# Shaping a nanobody against a Fido domain-containing protein

The target, a Fido domain-containing protein from Verrucomicrobiota: MNEPNWITKEECLAFHSMLIAHFGGSDGMRDEGKLDASLNRPKQQLYYEQATLLQLAATYASGIVKSHPFMDGNKRTGLMTCQLFLESNGYLFEASEEEAALQIIALADCRLSDEQLTQWLEANCSKK

The starting nanobody: EVQLVESGGGLVQAGGSLRLSCVASGIDISYRVMAWYRQPPGNERDWVATIVLSMTSYADSVKGRFTVSRDNAKNTLYLQMNSLEPEDTATYYCWDLRHKIWGQGTLVTVSS

A model of the two together, with the target as the first chain:
């Protein structure tokens, strides 16, 4: 299996900083260890669980959204990390910002599972 | 090997405009955090602008005058600089966050 283009911690921190600048909120880190774990989990899934790219993307979003590594902006950072991972790995993200935000809110409220998010991504992303 | 090559610098009168280009090779910039920095003569490098996907961010000193953009088909990052001032005189560098790579820079000189 080819190595996907992973999202780095530095890239994720840059996403967060830009999102705070655009939308407001505190730009501090709440728990750096949770960020590290969230960014590493997709790699573990690929190597040990044979996950699909869509599953890996959902894991990026779920990890960041649910573990709250940042003071603010966890939902937006999780979504952007997920979207960028898919687009850098050969998918086109076709959902509107509003539709994607609703999924992420549901994920954060535990009304949407990681599996359901993966199914939503499959329906709303296409291979380029 | 990832390379970044800046161009478009030159001498321009205050109030003028320039567009800088940064052509990338060995990396697809469409999905990277890319930035412009500048180094005024005798000073440290200062952050100017950052772009990822459709999001952009600017230093306060350039906000409203400079626009960062990219052309994915040409794998090229741009910095449109308007209403230039002598304080904008610097060597301008593009930067790739992922590989921590600078270009060689392009000199912009703004005269009174």
């Amino acid at each position: 299996m080819n190595e996907p283009n992973w999202i780095t911690k530095e890239e994720c921190l840059a996403f967060h900083s830009m999102l705070i600048a655009h939308f407001g909120g505190s730009d501090g880190m709440r728990d750096e260890g949770k960020l590290d774990a969230s960014l590493n989990r997709p790699k573990q899934q690929l190597y040990y669980e044979q996950a699909t790219l869509l599953q890996l993307a959902a894991t990026y979003a779920s990890g960041i959204v649910k573990s709250h590594p940042f003071m603010d902006g966890n939902k937006r950072t999780g979504l952007m990390t997920c979207q960028l991972f898919l687009e850098s790995n050969g998918y086109l993200f076709e959902a509107s910002e509003e539709e994607a935000a609703l999924q992420i809110i549901a994920l954060a409220d535990c009304r949407l599972s990681d599996e359901q998010l993966t199914q939503w991504l499959e329906a709303n992303c296409s291979k380029k | 090997e990832v390379q970044l090559v800046e161009s478009g610098g030159g001498l321009v009168q205050a109030g003028g405009s320039l567009r800088l280009s940064c052509v990338a090779s060995g990396i697809d910039i469409s999905y990277r955090v890319m930035a412009w920095y500048r180094q005024p003569p005798g000073n440290e490098r200062d952050w100017v602008a950052t772009i990822v996907l459709s999001m952009t961010s600017y230093a306060d000193s350039v906000k409203g005058r400079f626009t960062v953009s990219r052309d994915n088909a040409k794998n090229t990052l741009y910095l449109q600089m308007n209403s230039l001032e002598p304080e904008d005189t610097a060597t301008y560098y593009c930067w790739d966050l992922r590989h921590k790579i600078w270009g060689q820079g392009t000199l912009v000189t703004v005269s009174s």

The site is mostly helical. Target residues F15, M18, L19, M80 and L84 form a hydrophobic patch facing the binder's CDR2. CDR3 meets the target's acidic E10 and E11, while CDR1 reaches its E87, S88 and K128.

All structures and binding effects here are computed, not measured, and may be mistaken. Numbering is sequential along each chain and follows no antibody scheme. Every swap is made in the binder, on the best design so far, called the current lead.

## The acidic edge and the hydrophobic patch

Trial 1. Before I put L97Q on the order sheet, does it hurt binding?

Result: Yes, predicted binding suffers. L97 in CDR3 rests against target E10 and E11, and the glutamine variant cannot be placed reliably. A nonpolar side chain may suit the carbon stems of these glutamates better than an amide does. The starting design remains the current lead.

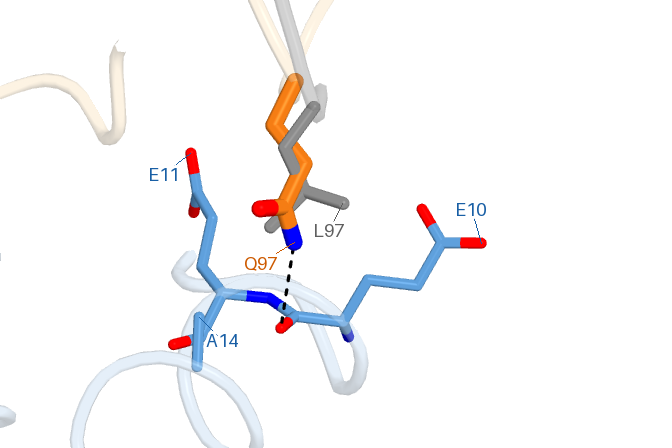
L97Q beside target E10, E11 and A14, with the old side chain gray, the new one orange and target residues blue. Here and below, any dashes link polar atoms that lie close in one sampled model; the text counts only contacts that most of the models share.

Trial 2. Would you expect L53P to help this binder engage the target?

Result: No, it should greatly hinder engagement. L53 in CDR2 lies against target M80 and L84, and with proline no dependable binding arrangement emerges. Proline reaches less far and restricts the backbone, so it may both remove hydrophobic contact and distort the loop. L53 stays.

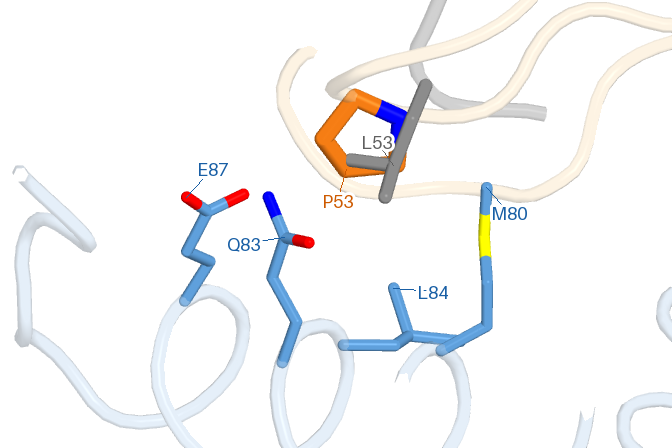
L53P near target M80, Q83, L84 and E87.

Trial 3. What's the verdict on Y31I, V52W, M55Y and S57F together?

Result: Unfavourable, with much weaker predicted binding. In the current lead, Y31 hydrogen-bonds to target K128, while V52, M55 and S57 gather around target M18. The variant's placement is uncertain. Three new aromatic side chains could crowd the patch, and isoleucine lacks tyrosine's hydroxyl, but no single swap can be blamed. None is kept.

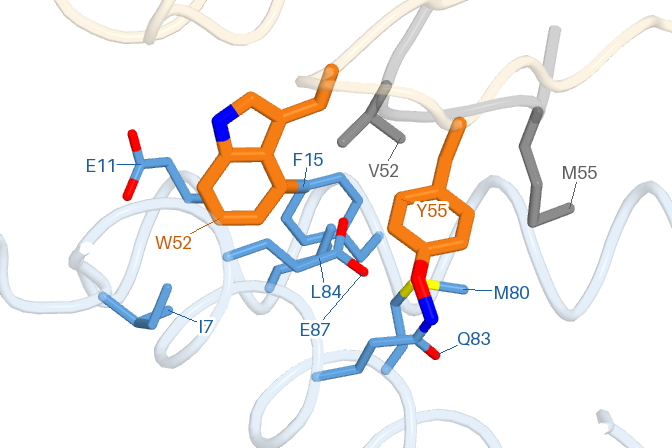
V52W and M55Y with target residues including F15, M80 and L84.

Trial 4. Do Y31R, R32H, V52N and S57W strengthen the binder's hold?

Result: No, modelled binding gets far weaker. Beforehand, Y31 leans on target L84, R32 only grazes the target, V52 meets its F15, M18 and M80, and S57 touches its M18. The variant has no trustworthy contacts to compare. Putting polar groups against hydrophobic surface is one possible cause, though the four effects cannot be separated here. The current lead stands.

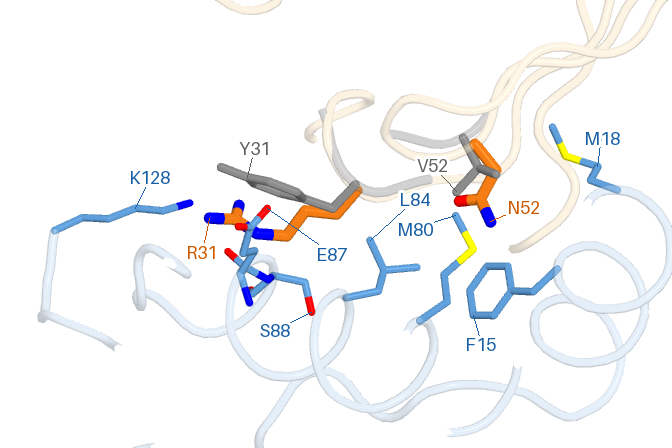
Y31R and V52N, laid onto the earlier design's pose, near target F15, M18, L84 and K128.

Trial 5. Hypothetically, would V52E make binding worse or better?

Result: Far worse, by prediction. V52 sits among target F15, M18 and M80, and the glutamate variant finds no convincing fit. A carboxylate here would probably have to shed water with no polar partner to compensate. Valine is retained.

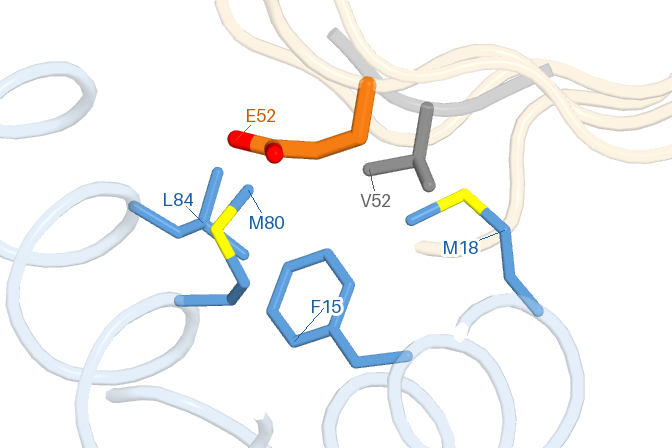
V52E among target F15, M18, M80 and L84.

## Around the rim: CDR1 and CDR3

Trial 6. Before I order Y31K, L53K, S57D and L97A, do they hurt binding?

Result: Yes, computed binding suffers badly. Y31 and L53 both cover target L84, S57 meets target M18, and L97 lies along the acidic edge. Where their replacements would sit is unclear. Added charge around the hydrophobic patch and a shorter side chain at 97 could both contribute. The set is dropped.

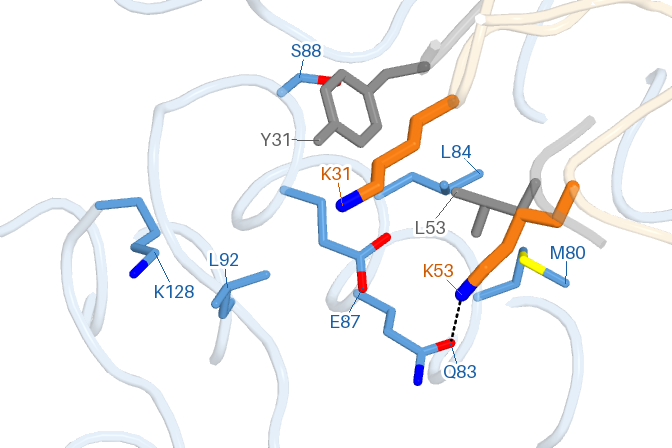
Y31K and L53K near target M80, L84, E87 and K128.

Trial 7. Would you expect Y31M, L53P, L97A and R98L to help engagement?

Result: No, they should hinder it severely. Binder R98 forms a salt bridge with target E11 and hydrogen-bonds to target N5 and the W6 backbone, none of which a leucine side chain can do. The variant yields no reliable complex, but L53P was already very damaging alone, so the cost of the other swaps is unknown. Nothing carries forward.

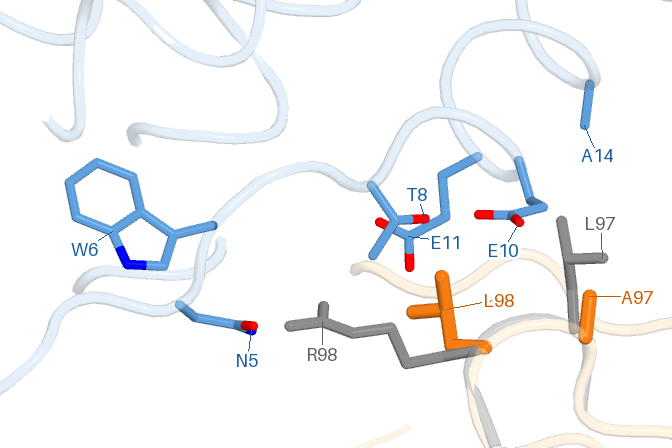
R98L and L97A, laid onto the earlier design's pose, beside target N5, W6, E10 and E11.

Trial 8. What's the verdict on Y31N, V33I, S57I and R98F?

Result: Unfavourable, with a large predicted loss of binding. In the current lead, V33 nestles against target E11, A14 and F15, and R98 pairs with the same glutamate. The new contacts cannot be read with confidence. Phenylalanine removes the positive charge, isoleucine may crowd position 33, and asparagine may fall short of target K128, but these remain guesses. The current lead is unchanged.

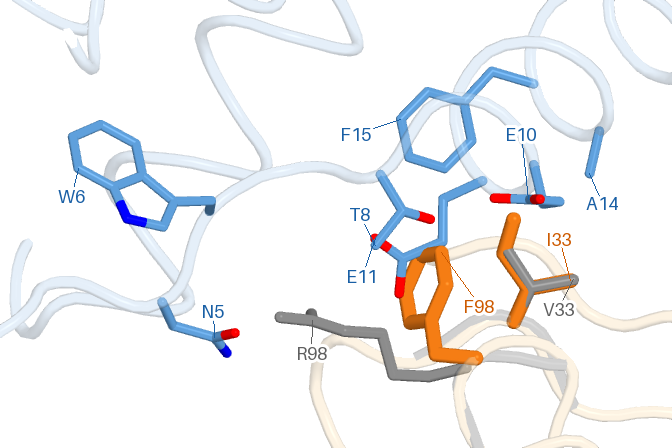
R98F and V33I, laid onto the earlier design's pose, near target W6, E11, A14 and F15.

Trial 9. Does Y31R alone strengthen the binder's hold?

Result: No, predicted binding gets weaker. Y31 lies across target L84, E87 and S88 and hydrogen-bonds to target K128, whereas the arginine variant has no settled placement. Arginine could in principle pair with target E87, but losing the ring and bringing positive charge near target K128 may outweigh that. Y31 stays.

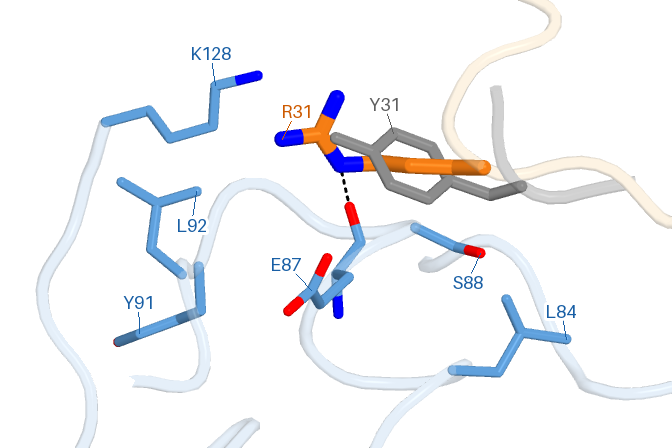
Y31R near target L84, E87, S88 and K128.

Trial 10. Hypothetically, would R32H alone make binding worse or better?

Result: Far better, by prediction. R32 in CDR1 only brushes target N5 and E11, and histidine makes no consistent target contact. Elsewhere, V52 loses touch with target M80, and M55 with target H22. These contacts do not explain the gain, which might come from the shape of the loop. The same swap was part of trial 4, so a poor combination can hide a useful change. The R32H variant becomes the current lead.

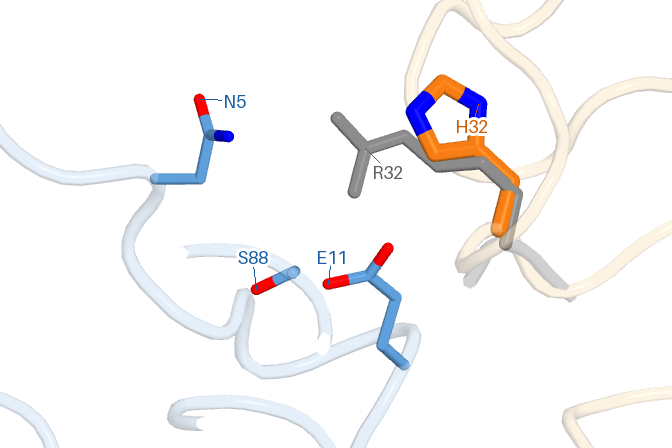
R32H with target N5, E11 and S88.

## Around the target's M18 and E11

Trial 11. Before M55L, S57D, L97V and R98K go on the order sheet, do they hurt binding?

Result: No, they are predicted to help. L55 keeps methionine's contacts with target M18, L19 and M80 and regains target H22. D57 still touches target M18, and V97 still rests on target E10 and E11. K98 preserves the salt bridge to target E11 and the hydrogen bond to the target's W6 backbone, while its close contact shifts from target T8 to E11.

Elsewhere, binder K100 settles against target E10, V33 and V52 lose target F15, and L53 loses target Q83. The set may work because it largely conserves the chemistry at 55, 97 and 98, though no one swap can take the credit. All four join the current lead.

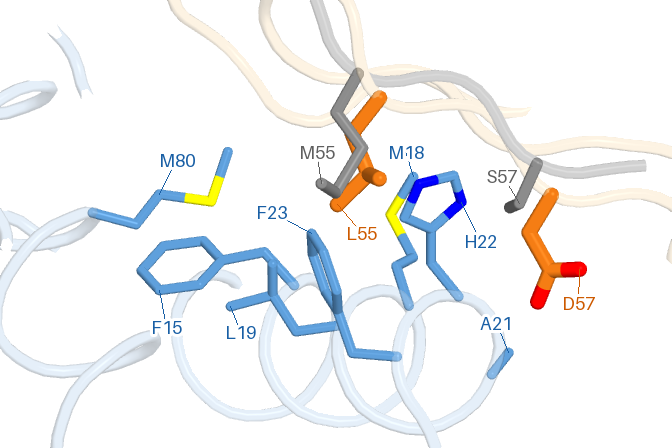
M55L and S57D near target M18, L19, H22 and M80.

Trial 12. Would you expect T50S and H99N to help engagement?

Result: Yes, they should help. Serine at 50 in CDR2 touches target M18 as threonine does, and neither residue at 99 in CDR3 keeps a lasting contact with the target. Binder V33 gains contact with target A14. That hints at a subtle change in seating, but leaves the gain largely unexplained and each swap's share unknown. Both enter the current lead.

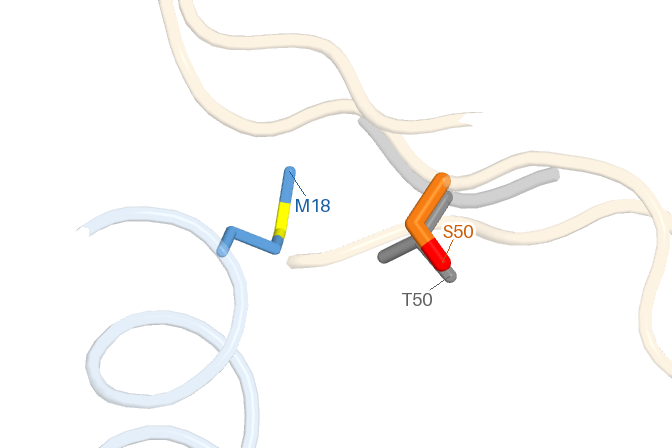
T50S beside target M18.

## Facing the target's L84 and H22

Trial 13. What's the verdict on L53I?

Result: Neutral, with predicted binding about the same. Both leucine and isoleucine rest on target L84, suggesting that this contact tolerates different branching in a hydrophobic side chain. The current lead keeps L53.

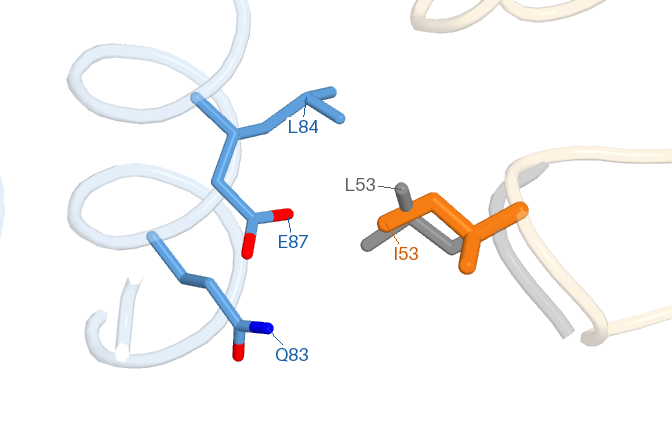
L53I near target Q83, L84 and E87.

Trial 14. Does Y31H strengthen the binder's hold?

Result: No, modelled binding stays roughly where it was. Histidine keeps the contacts with target E87 and S88 and the hydrogen bond to target K128. It gives up target L84, and binder V33 loses target A14. A smaller ring that can still hydrogen-bond seems sufficient here, but Y31 remains in the current lead.

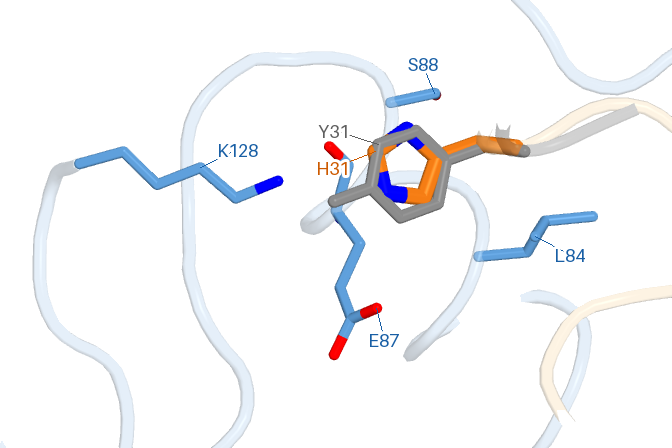
Y31H near target L84, E87, S88 and K128.

Trial 15. Hypothetically, would T56I make binding worse or better?

Result: Neither, by prediction. Threonine and isoleucine alike only skim target M18, so the extra hydrophobic surface in CDR2 probably has little to cover. Binder V52 gains target M80 while V33 loses target A14. The swap is not kept.

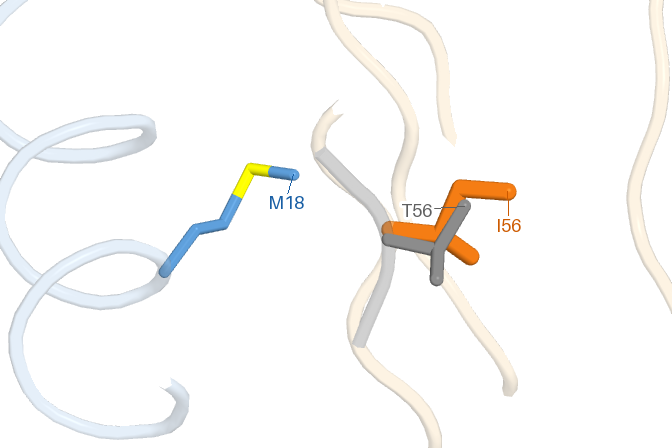
T56I beside target M18.

Trial 16. Before I order L53M, does it hurt binding?

Result: No, it is predicted to be essentially neutral. Methionine keeps leucine's contact with target L84 and also reaches target Q83, while binder V52 picks up target M80. Additional contacts evidently need not improve a design. L53 stays.

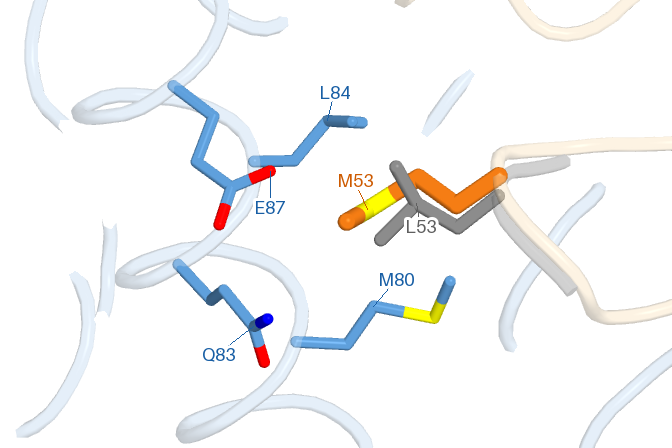
L53M near target M80, Q83, L84 and E87.

Trial 17. Would you expect L55W and T56K to help engagement?

Result: No, they should hinder it. Tryptophan keeps target L19, H22 and M80 and reaches target F23, but loses leucine's contact with target M18. Lysine at 56, like threonine, hardly meets that methionine. The bulky ring may fit the patch less well, although a cost from the added charge cannot be excluded. Neither swap is kept.

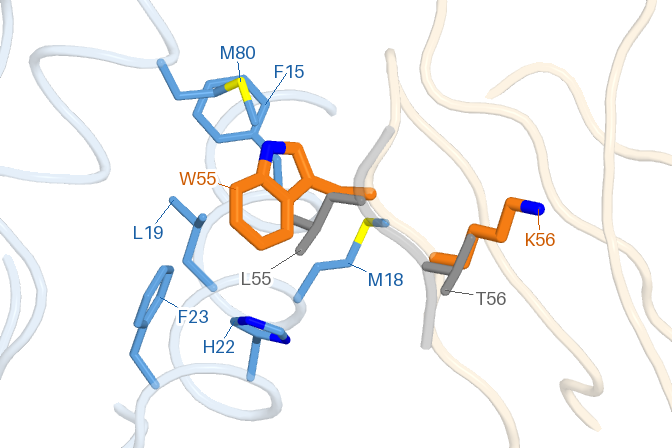
L55W and T56K near target M18, L19, H22, F23 and M80.

## The whole interface

The best design overall comes from trial 12 and carries R32H, T50S, M55L, S57D, L97V, R98K and H99N. It is predicted to bind far better than the starting nanobody, and its interface is modelled with confidence.

Its sequence: EVQLVESGGGLVQAGGSLRLSCVASGIDISYHVMAWYRQPPGNERDWVASIVLSLTDYADSVKGRFTVSRDNAKNTLYLQMNSLEPEDTATYYCWDVKNKIWGQGTLVTVSS

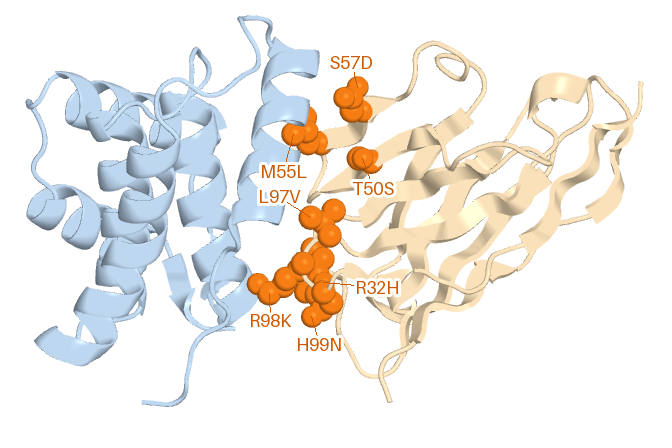
The final complex, with the target pale blue, the binder pale orange and side chains that differ from the start as orange spheres.

What does this target want from a binder?

The predictions favor moderately sized hydrophobic side chains over the central patch. Binder V52 meets target M18 and L84, L55 covers target M18, L19, H22 and M80, and V33 sits against target E11, A14 and F15. At binder position 53, leucine, isoleucine and methionine serve about equally against target L84. The small S50 flanks target M18, though it was only tried together with H99N.

At the edges, they favor a hydrogen-bonding ring, tyrosine or histidine, at binder position 31 facing target K128. In CDR3, they favor a nonpolar residue at 97 and positive side chains at 98 and 100, which pair with target E11 and E10 respectively. Histidine is strongly preferred to arginine at binder position 32, despite having no steady partner on the target.

The predictions argue against glutamate at binder position 52, proline at 53, arginine at 31 and glutamine at 97, each tried alone. Large aromatics at 52, 55 or 57 and loss of the positive charge at 98 also look risky, though that evidence comes only from combined swaps.